The target, a DUF3775 domain-containing protein from Roseovarius (possibly a single domain of it): MLEISNAKIAQVVLMVREGRRAAPELRGLFERMTEEEVLSLVVVMWIGRGSFQTDEIPEAVEEALGRDAPLIDYLMGTPHLSDHLENGADALGVRLTEDEDDLIRGG

The starting binder, a nanobody, numbered sequentially along its chain: QVQLVESGGGLVQAGGSLRLSCAASGFSVEDFAMYWYRQAPGKEREWVAAISWYGGIKEYADSVKGRFTISRDNAKNTVYLQMNSLKPEDTAVYYCYVRMRGSYWGQGTQVTVSA

Structure prediction before any mutation:
């Protein structure tokens, strides 16, 4: 299935919502992820955007692997990234709001 | 306090142009992605345009590509939507939007395009 924890998705969502001031931290987070984790974020975002259904994950993975451009820069420039990630996780049966609340409280 | 105030709506004939403004306060428009949405009577609110803080990337819904342009003026802390070649199906209330930890919407400005 996908290769990323709910907590990491939630962390990305919260950092995106901090805007430009969190950009170095967000890029750092992406750079510490595995290629599989970054690919998973793209797929979750595409599901949330409506580009792929939850039963089309293999097709979405193939599409993401075929991209020439760096996925990190693609993610950072994606409009609605935080909302797409939340919607995509929700479509996959994951409610990120508890994980987001945990990160705000520091644990 | 985060506030968004839209202006510039009105009645225009098909083929005409309007420029909408969204005056922001409580944050800098250059620091967040900024959005325009619209809602026609009896329809769900739909995304129209976005301008990213990352590299100034602009994106548009297919229905408005080539006709609408989003832009921002950081000195005035204002986002614009230039709408050209307007069609009756563009008739809607237009909203400015920003997503931070919370979601913030303006009150909207009515655009009416007559045939």
């Amino acid at each position: 299935m996908l290769e990323i924890s709910n907590a990491k998705i939630a962390q990305v969502v919260l950092m995106v919502r901090e805007g430009r001031r969190a950009a170095p931290e967000l890029r750092g987070l992406f750079e510490r992820m595995t290629e599989e984790e970054v690919l998973s974020l793209v797929v979750v975002m595409w599901i949330g955007r409506g580009s792929f259904q939850t039963d089309e994950i293999p097709e979405a993975v193939e599409e993401a692997l075929g991209r020439d451009a760096p996925l990190i820069d693609y993610l950072m420039g994606t409009p609605h990234l935080s909302d797409h990630l939340e919607n995509g996780a929700d479509a996959l049966g994951v409610r990120l709001t508890e994980d987001e609340d945990d990160l705000i409280r520091g644990g | 306090q985060v506030q968004l105030v839209e202006s510039g709506g009105g009645l225009v004939q098909a083929g005409g142009s309007l420029r909408l403004s969204c005056a922001a306060s409580g944050f800098s428009v250059e620091d967040f992605a900024m959005y325009w949405y619209r809602q026609a009577p009896g329809k769900e609110r739909e995304w129209v345009a976005a301008i990213s803080w990352y590299g100034g990337i602009k994106e548009y819904a297919d229905s408005v590509k080539g006709r609408f342009t989003i832009s921002r003026d950081n000195a005035k802390n204002t986002v614009y939507l230039q709408m050209n070649s307007l069609k009756p199906e563009d008739t809607a209330v237009y909203y400015c939007y920003v997503r931070m930890r919370g979601s913030y919407w303006g009150q909207g400005t009515q655009v009416t395009v007559s045939a």

The site on the target comprised helical residues Arg17, Glu18, Ala23, Arg27, Asp73, Met76, Gly77, Ser82 and Asp83, and loop residues Gly19, Arg20, Thr78, Pro79 and His80. The nanobody met it with all three binding loops, CDR1 to CDR3, and with framework residues Tyr37 and Trp47. All structures and binding effects described here were computed rather than measured.

## Step 1: Positions 35, 52 and 55

The binder bearing tyrosine 35 to aspartate, serine 52 to methionine and glycine 55 to arginine was predicted to engage the target more tightly than the starting design. In CDR1, Asp35 hydrogen-bonded to target His80 but lacked tyrosine's contact with Pro79. In CDR2, the longer Met52 lay across target Gly77, Thr78 and Pro79, where serine had only grazed the surface, and Arg55 brushed Asp73. The swaps entered the working design together, their separate contributions unresolved.

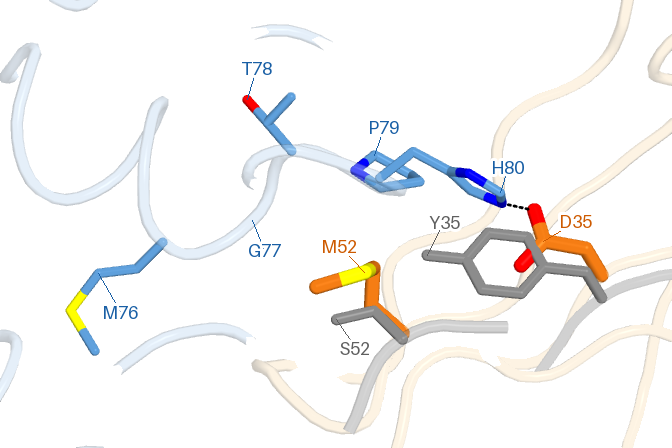
Serine 52 to methionine and tyrosine 35 to aspartate beside target Met76 through His80, with old side chains gray, new ones orange and target residues blue. The close-ups each come from a single predicted structure, whose polar contacts are dashed; a bond that most other predictions lack is treated as absent in the text.

## Step 2: Positions 32, 54 and 99

Phenylalanine 32 to isoleucine, tyrosine 54 to arginine and arginine 99 to aspartate greatly reduced predicted binding, leaving no reliable pose. Phe32 had rested on target Glu18 and Gly19, Tyr54 had hydrogen-bonded to Arg27 and Asp73, and CDR3's Arg99 had formed a salt bridge with Asp83. Any of these losses could have mattered.

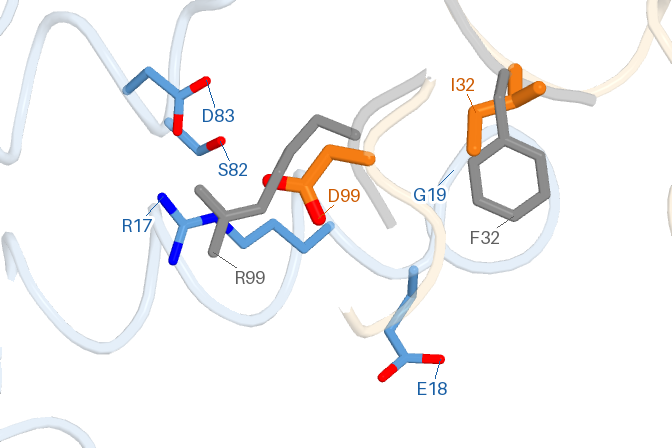
Arginine 99 to aspartate and phenylalanine 32 to isoleucine, overlaid on the earlier pose near target Glu18, Gly19 and Asp83.

## Step 3: Positions 58 and 97

With lysine 58 to isoleucine and tyrosine 97 to phenylalanine, predicted binding improved. Neither residue at CDR2 position 58 touched the target steadily. CDR3's Phe97 gave up tyrosine's hydrogen bond to target Asp83, and binder Tyr37 stopped pressing against His80. The contacts did not explain the gain, but both swaps were carried forward.

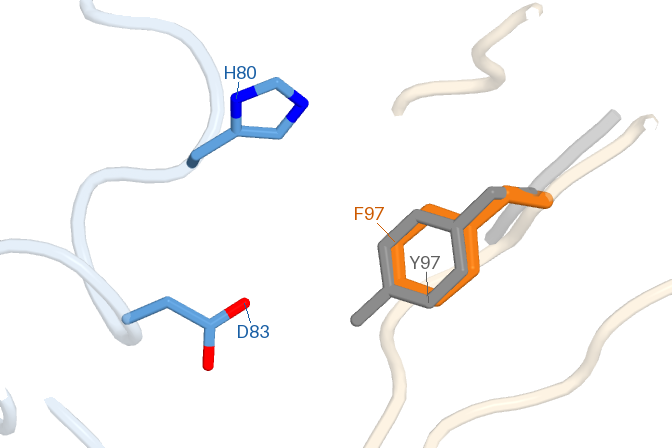
Tyrosine 97 to phenylalanine near target His80 and Asp83.

## Step 4: Positions 32 and 99

Against the working design, phenylalanine 32 to glycine and arginine 99 to leucine were predicted to make a much poorer binder. No dependable pose emerged. Glycine removed the ring covering target Glu18 and Gly19, while uncharged leucine could not pair with Asp83.

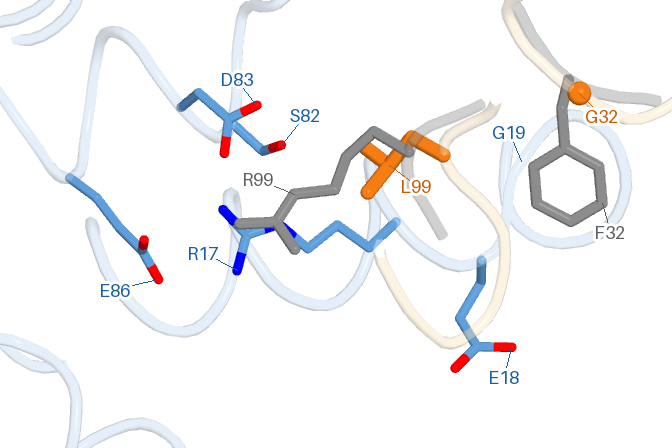
Arginine 99 to leucine and phenylalanine 32 to glycine, overlaid on the earlier pose near target Arg17, Glu18, Gly19 and Asp83.

## Step 5: Position 32

The binder bearing phenylalanine 32 to threonine was predicted to hold the target far less tightly, and could not be placed with confidence. This lone swap showed the importance of Phe32. Glycine's lack of a side chain exposes the backbone, so target Gly19 probably suited a flat ring that small, polar threonine could not replace.

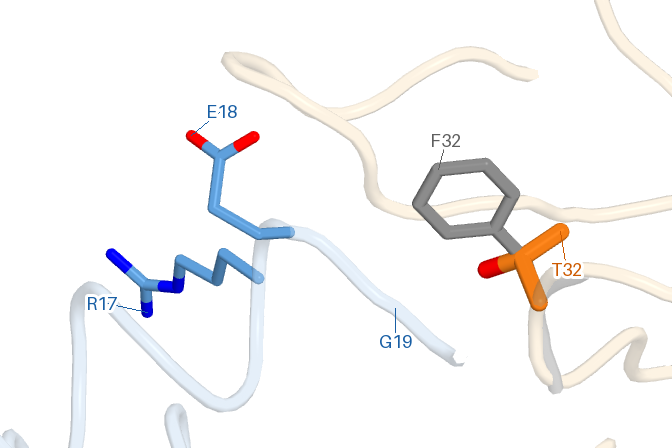
Phenylalanine 32 to threonine, overlaid on the earlier pose near target Arg17, Glu18 and Gly19.

## Step 6: Position 101

Arginine 101 to valine did essentially nothing to predicted binding. This CDR3 arginine had formed a salt bridge with target Glu18 and leaned on Ile104, whereas valine only skimmed Arg17 and Glu18. The bridge seemed dispensable, perhaps because water competes well for exposed charges. The working design kept Arg101.

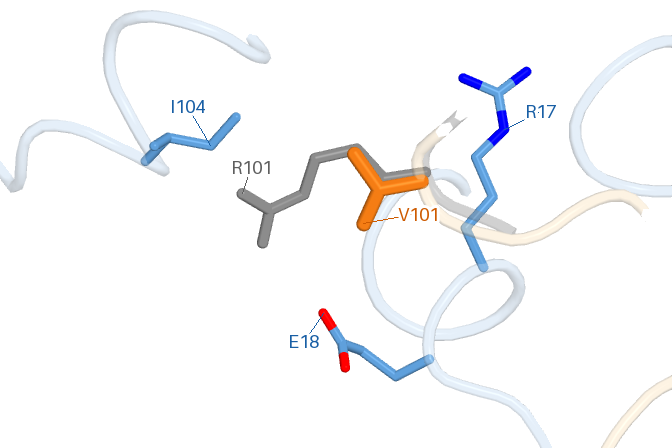
Arginine 101 to valine near target Arg17, Glu18 and Ile104.

## Step 7: Positions 52 and 100

With methionine 52 to serine and methionine 100 to arginine, predicted binding deteriorated sharply. Ser52 retained target Pro79 but lost Gly77 and Thr78. Arg100, like methionine, only grazed target Arg17, though it brought a like charge nearby. Lost packing or repulsion may have outweighed new contacts from binder Tyr37 and Phe97 to His80.

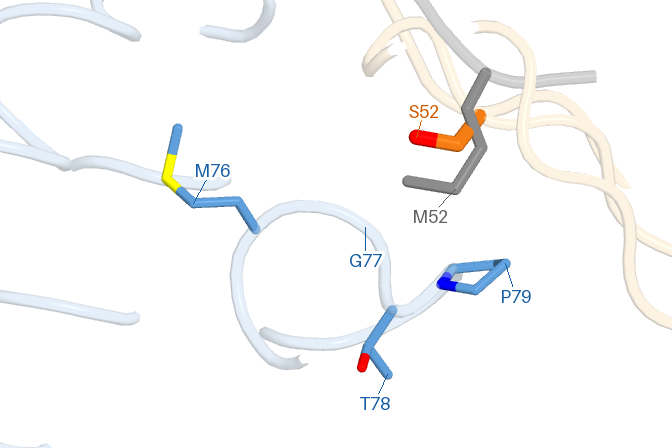
Methionine 52 to serine beside target Met76 through Pro79.

## Step 8: Positions 32 and 35

Phenylalanine 32 to tyrosine and aspartate 35 to alanine were predicted to leave a far poorer binder. The pose shifted, and neither new residue held a steady contact. Alanine could not hydrogen-bond through its side chain to target His80, and Tyr32 no longer covered Glu18 and Gly19.

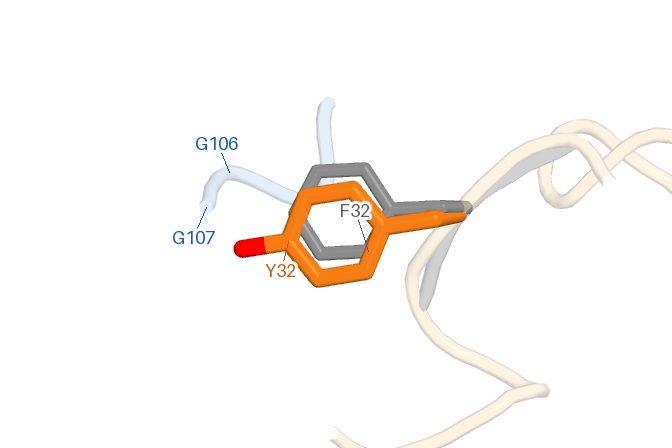
Phenylalanine 32 to tyrosine near target Gly106 and Gly107, with the old binder overlaid on the new pose.

## Step 9: Positions 50 and 100

The binder bearing alanine 50 to methionine and methionine 100 to glutamine was expected to bind much less tightly. In CDR2, Met50 pressed on target Pro79 and His80, where alanine had just reached Pro79. Gln100 still grazed Arg17. Binder Tyr54, however, lost its hydrogen bond to target Asp73, so the added bulk may have displaced the loop.

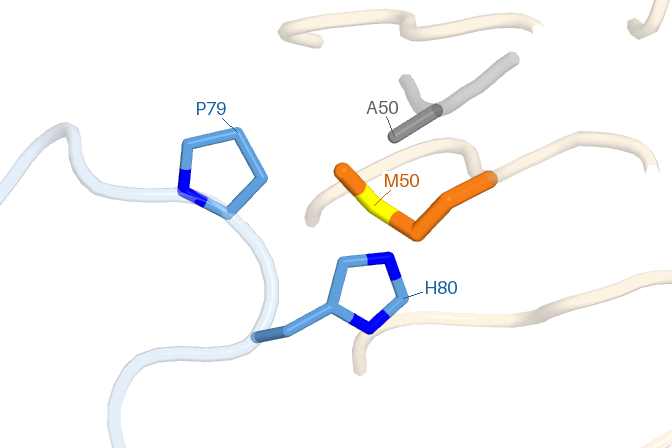
Alanine 50 to methionine beside target Pro79 and His80.

## Step 10: Positions 31, 32 and 55

Aspartate 31 to asparagine, phenylalanine 32 to tyrosine and arginine 55 to isoleucine greatly reduced modelled binding. Asn31 kept the backbone hydrogen bond to target Arg20 but lost the salt bridge. Ile55 lost the bridge that Arg55 by then made with Asp73. Tyr32 still covered Glu18 and Gly19, making the missing charges plausible, though unproven, causes.

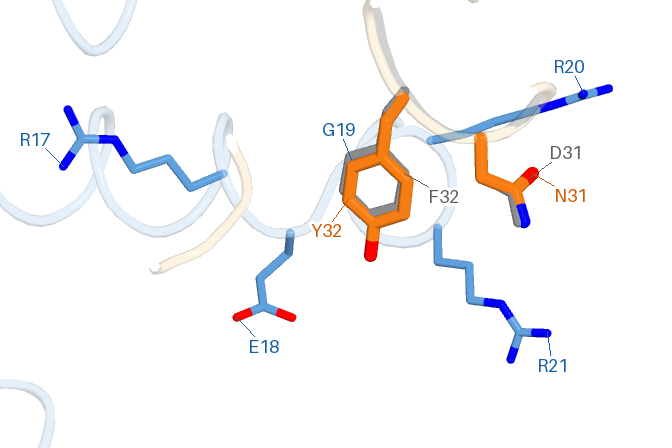
Phenylalanine 32 to tyrosine and aspartate 31 to asparagine beside target Arg17 through Arg21.

## Step 11: Positions 35 and 54

With aspartate 35 to alanine and tyrosine 54 to phenylalanine, predicted binding fell steeply and the pose became uncertain. Both swaps removed hydrogen-bonding groups: the carboxylate that had met target His80, and the hydroxyl suited to Arg27 and Asp73.

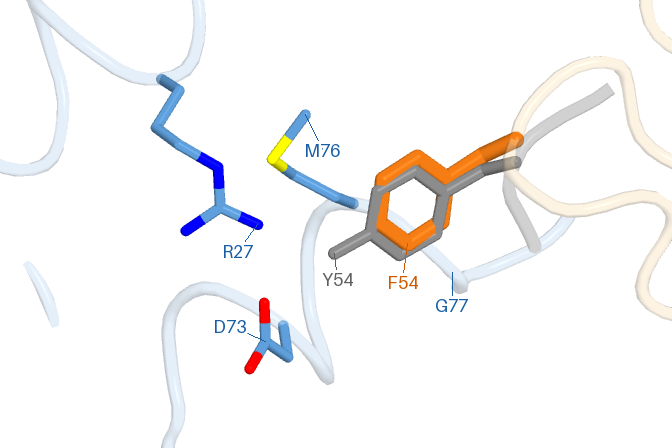
Tyrosine 54 to phenylalanine, overlaid on the earlier pose near target Arg27, Asp73, Met76 and Gly77.

## Step 12: Positions 52 and 55

Methionine 52 to serine and arginine 55 to glycine, both returns to starting residues, were predicted to make a much poorer binder. Ser52 only skimmed target Gly77 and Pro79, Gly55 offered nothing to Asp73, and binder Trp47 lost contact with His80. This suggested that Met52, Arg55 or both had driven the gain in step 1.

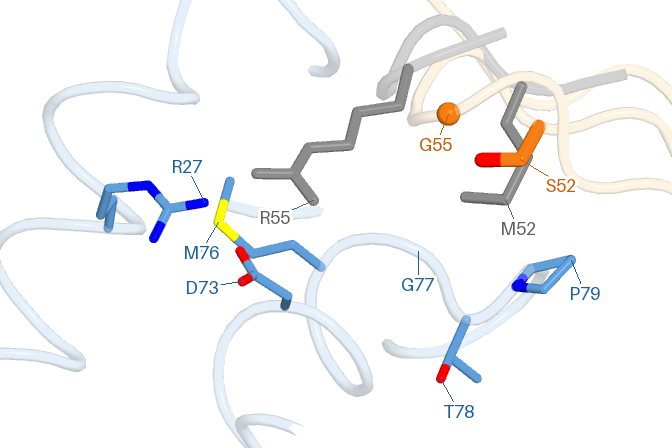
Methionine 52 to serine and arginine 55 to glycine near target Arg27, Asp73, Gly77 and Pro79.

## Step 13: Position 54

The binder bearing tyrosine 54 to arginine was predicted to engage the target far more weakly, with no trustworthy pose. Tyrosine had laid its ring on target Met76 and Gly77 while hydrogen-bonding to Arg27 and Asp73. Flexible arginine probably could not fill both roles, and may have been repelled by Arg27.

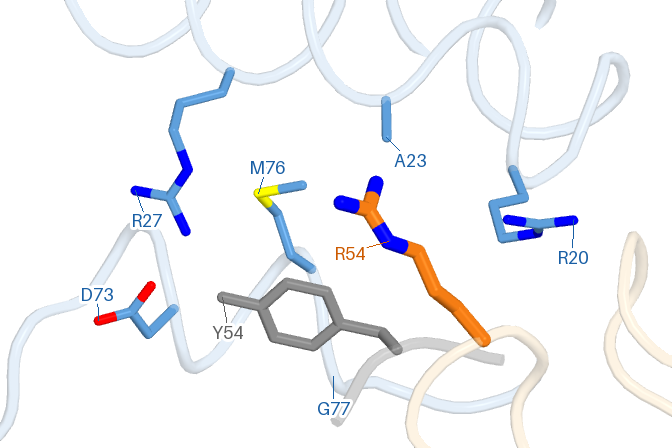
Tyrosine 54 to arginine, overlaid on the earlier pose near target Arg27, Asp73, Met76 and Gly77.

## Step 14: Positions 32 and 100

Phenylalanine 32 to tyrosine and methionine 100 to arginine strongly reduced predicted binding, and the arrangement was uncertain. A hydroxyl may have been unwelcome near target Glu18 and Gly19, or a positive charge near Arg17. Neither swap was tried alone.

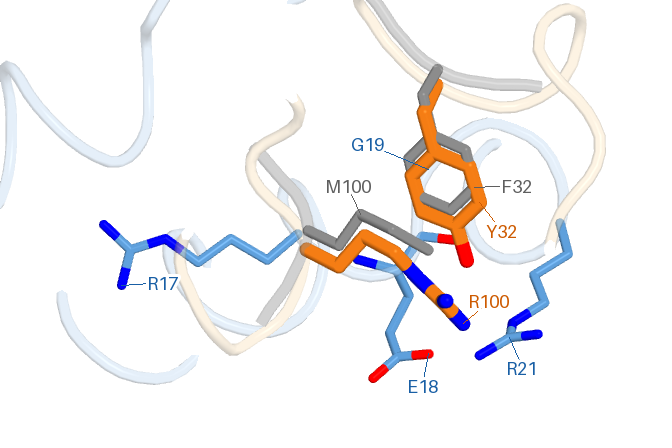
Phenylalanine 32 to tyrosine and methionine 100 to arginine near target Arg17, Glu18, Gly19 and Arg21.

## Step 15: Positions 30 and 101

With glutamate 30 to serine and arginine 101 to lysine, predicted binding deteriorated badly, and no convincing pose remained. Serine removed a CDR1 salt bridge to target Arg20, while lysine preserved the charge that had faced Glu18. Since position 101 had tolerated valine, losing Glu30 was the likelier cause.

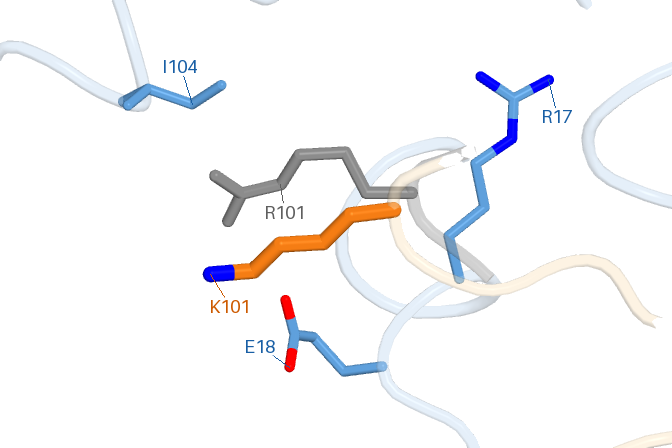
Arginine 101 to lysine, overlaid on the earlier pose near target Arg17, Glu18 and Ile104.

## Step 16: Positions 54 and 59

Tyrosine 54 to tryptophan and glutamate 59 to methionine were predicted to leave a far poorer binder. Trp54 lay against target Asp73, Met76 and Gly77 but lacked tyrosine's hydrogen bonds, while CDR2's Met59 touched Pro79 as glutamate had. A ring alone seemed insufficient at position 54, although the lost charge at 59 may also have counted.

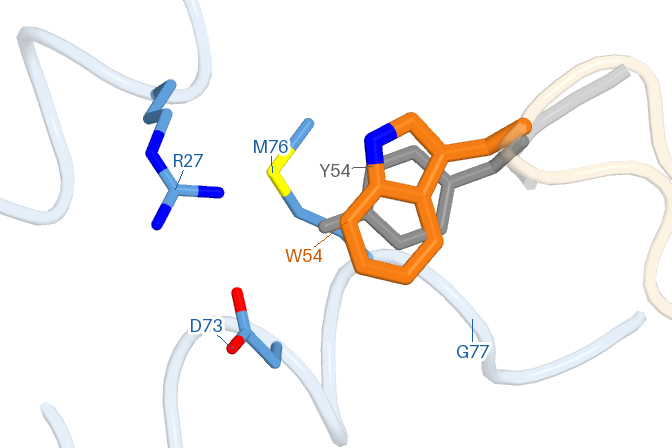
Tyrosine 54 to tryptophan beside target Arg27, Asp73, Met76 and Gly77.

## Step 17: Positions 32 and 59

The binder bearing phenylalanine 32 to asparagine and glutamate 59 to glycine was expected to bind far less tightly, and had no credible placement. Asparagine, like threonine, probably covered target Glu18 and Gly19 poorly, and glycine removed the side chain beside Pro79.

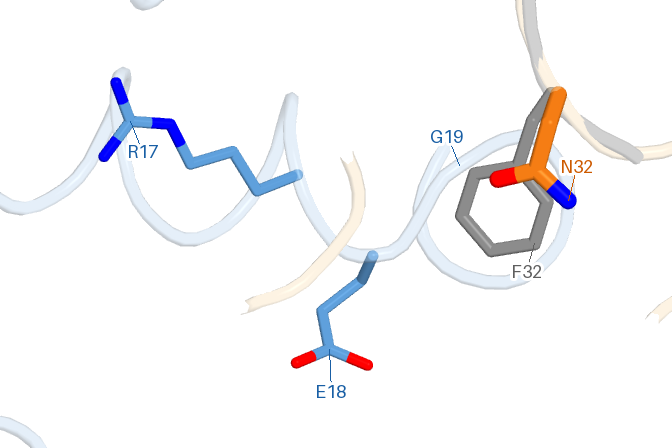
Phenylalanine 32 to asparagine, overlaid on the earlier pose near target Arg17, Glu18 and Gly19.

## Step 18: Position 31

Aspartate 31 to glutamine greatly reduced predicted binding and left the pose unresolved. Aspartate had held target Arg20 through both backbone and side chain. Glutamine, longer and neutral, could not form the salt bridge, which suggested, as had asparagine, that the charge mattered.

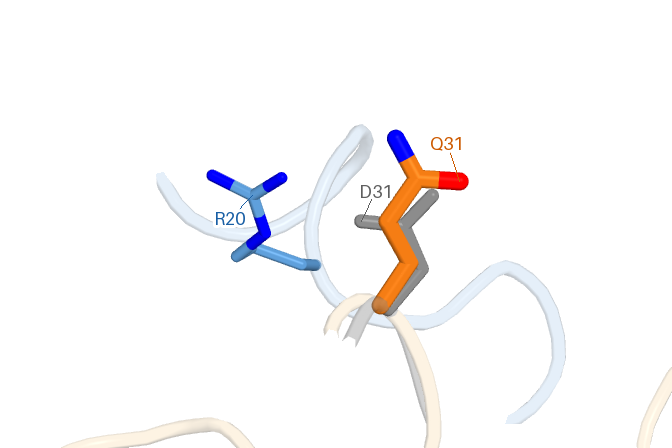
Aspartate 31 to glutamine, overlaid on the earlier pose near target Arg20.

## Step 19: Position 35

With aspartate 35 to tyrosine, predicted binding improved, and the swap was kept. Aspartate had engaged only target His80, whereas the restored ring rested on Pro79 and His80 and hydrogen-bonded to the latter's backbone. Binder Tyr37 regained its hydrogen bond to His80, and Tyr54 settled against Asp73. Asp35 had apparently been a liability carried along by its companions in step 1.

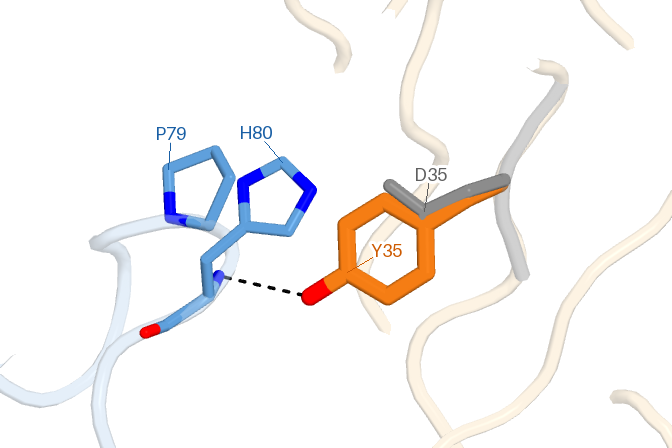
Aspartate 35 to tyrosine beside target Pro79 and His80.

## What the predictions favored

The best design combined serine 52 to methionine, glycine 55 to arginine, lysine 58 to isoleucine and tyrosine 97 to phenylalanine. It had a confidently modelled interface and far better predicted binding than the start.

Its sequence: QVQLVESGGGLVQAGGSLRLSCAASGFSVEDFAMYWYRQAPGKEREWVAAIMWYRGIIEYADSVKGRFTISRDNAKNTVYLQMNSLKPEDTAVYYCFVRMRGSYWGQGTQVTVSA

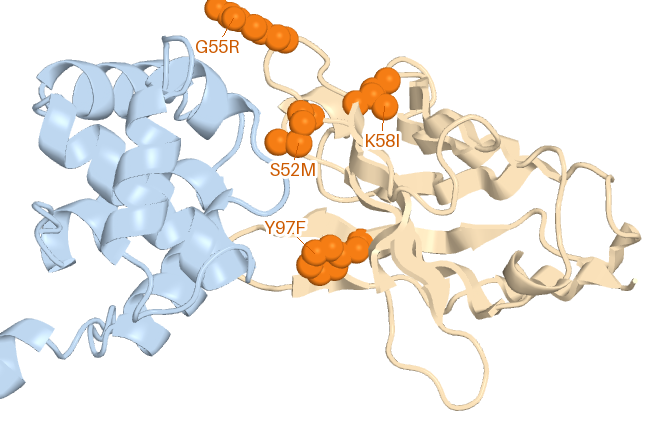
The final complex, with the target pale blue, the binder pale orange and side chains that differ from the start as orange spheres.

The predictions favored acidic Glu30 and Asp31 facing target Arg20, and the nonpolar ring of Phe32 over Glu18 and Gly19. Binder Tyr54 supplied a ring for target Met76 and Gly77 along with hydrogen bonding to Arg27 and Asp73. Target Pro79 and His80 suited Tyr35, supported by binder Tyr37, Trp47, Ala50 and Glu59.

Evidence from combined swaps also favored a long nonpolar side chain at 52 against target Pro79, and arginines at 55 and 99 paired with Asp73 and Asp83. Ile58 and Phe97 helped as a pair for unclear reasons, and position 101 tolerated valine.

The clearest things to avoid were a small polar residue at 32, glutamine at 31 and arginine at 54. Extra bulk at 50, arginine at 100 and loss of the acid at 30 or the hydroxyl at 54 also looked unfavorable, though each was seen only alongside other swaps.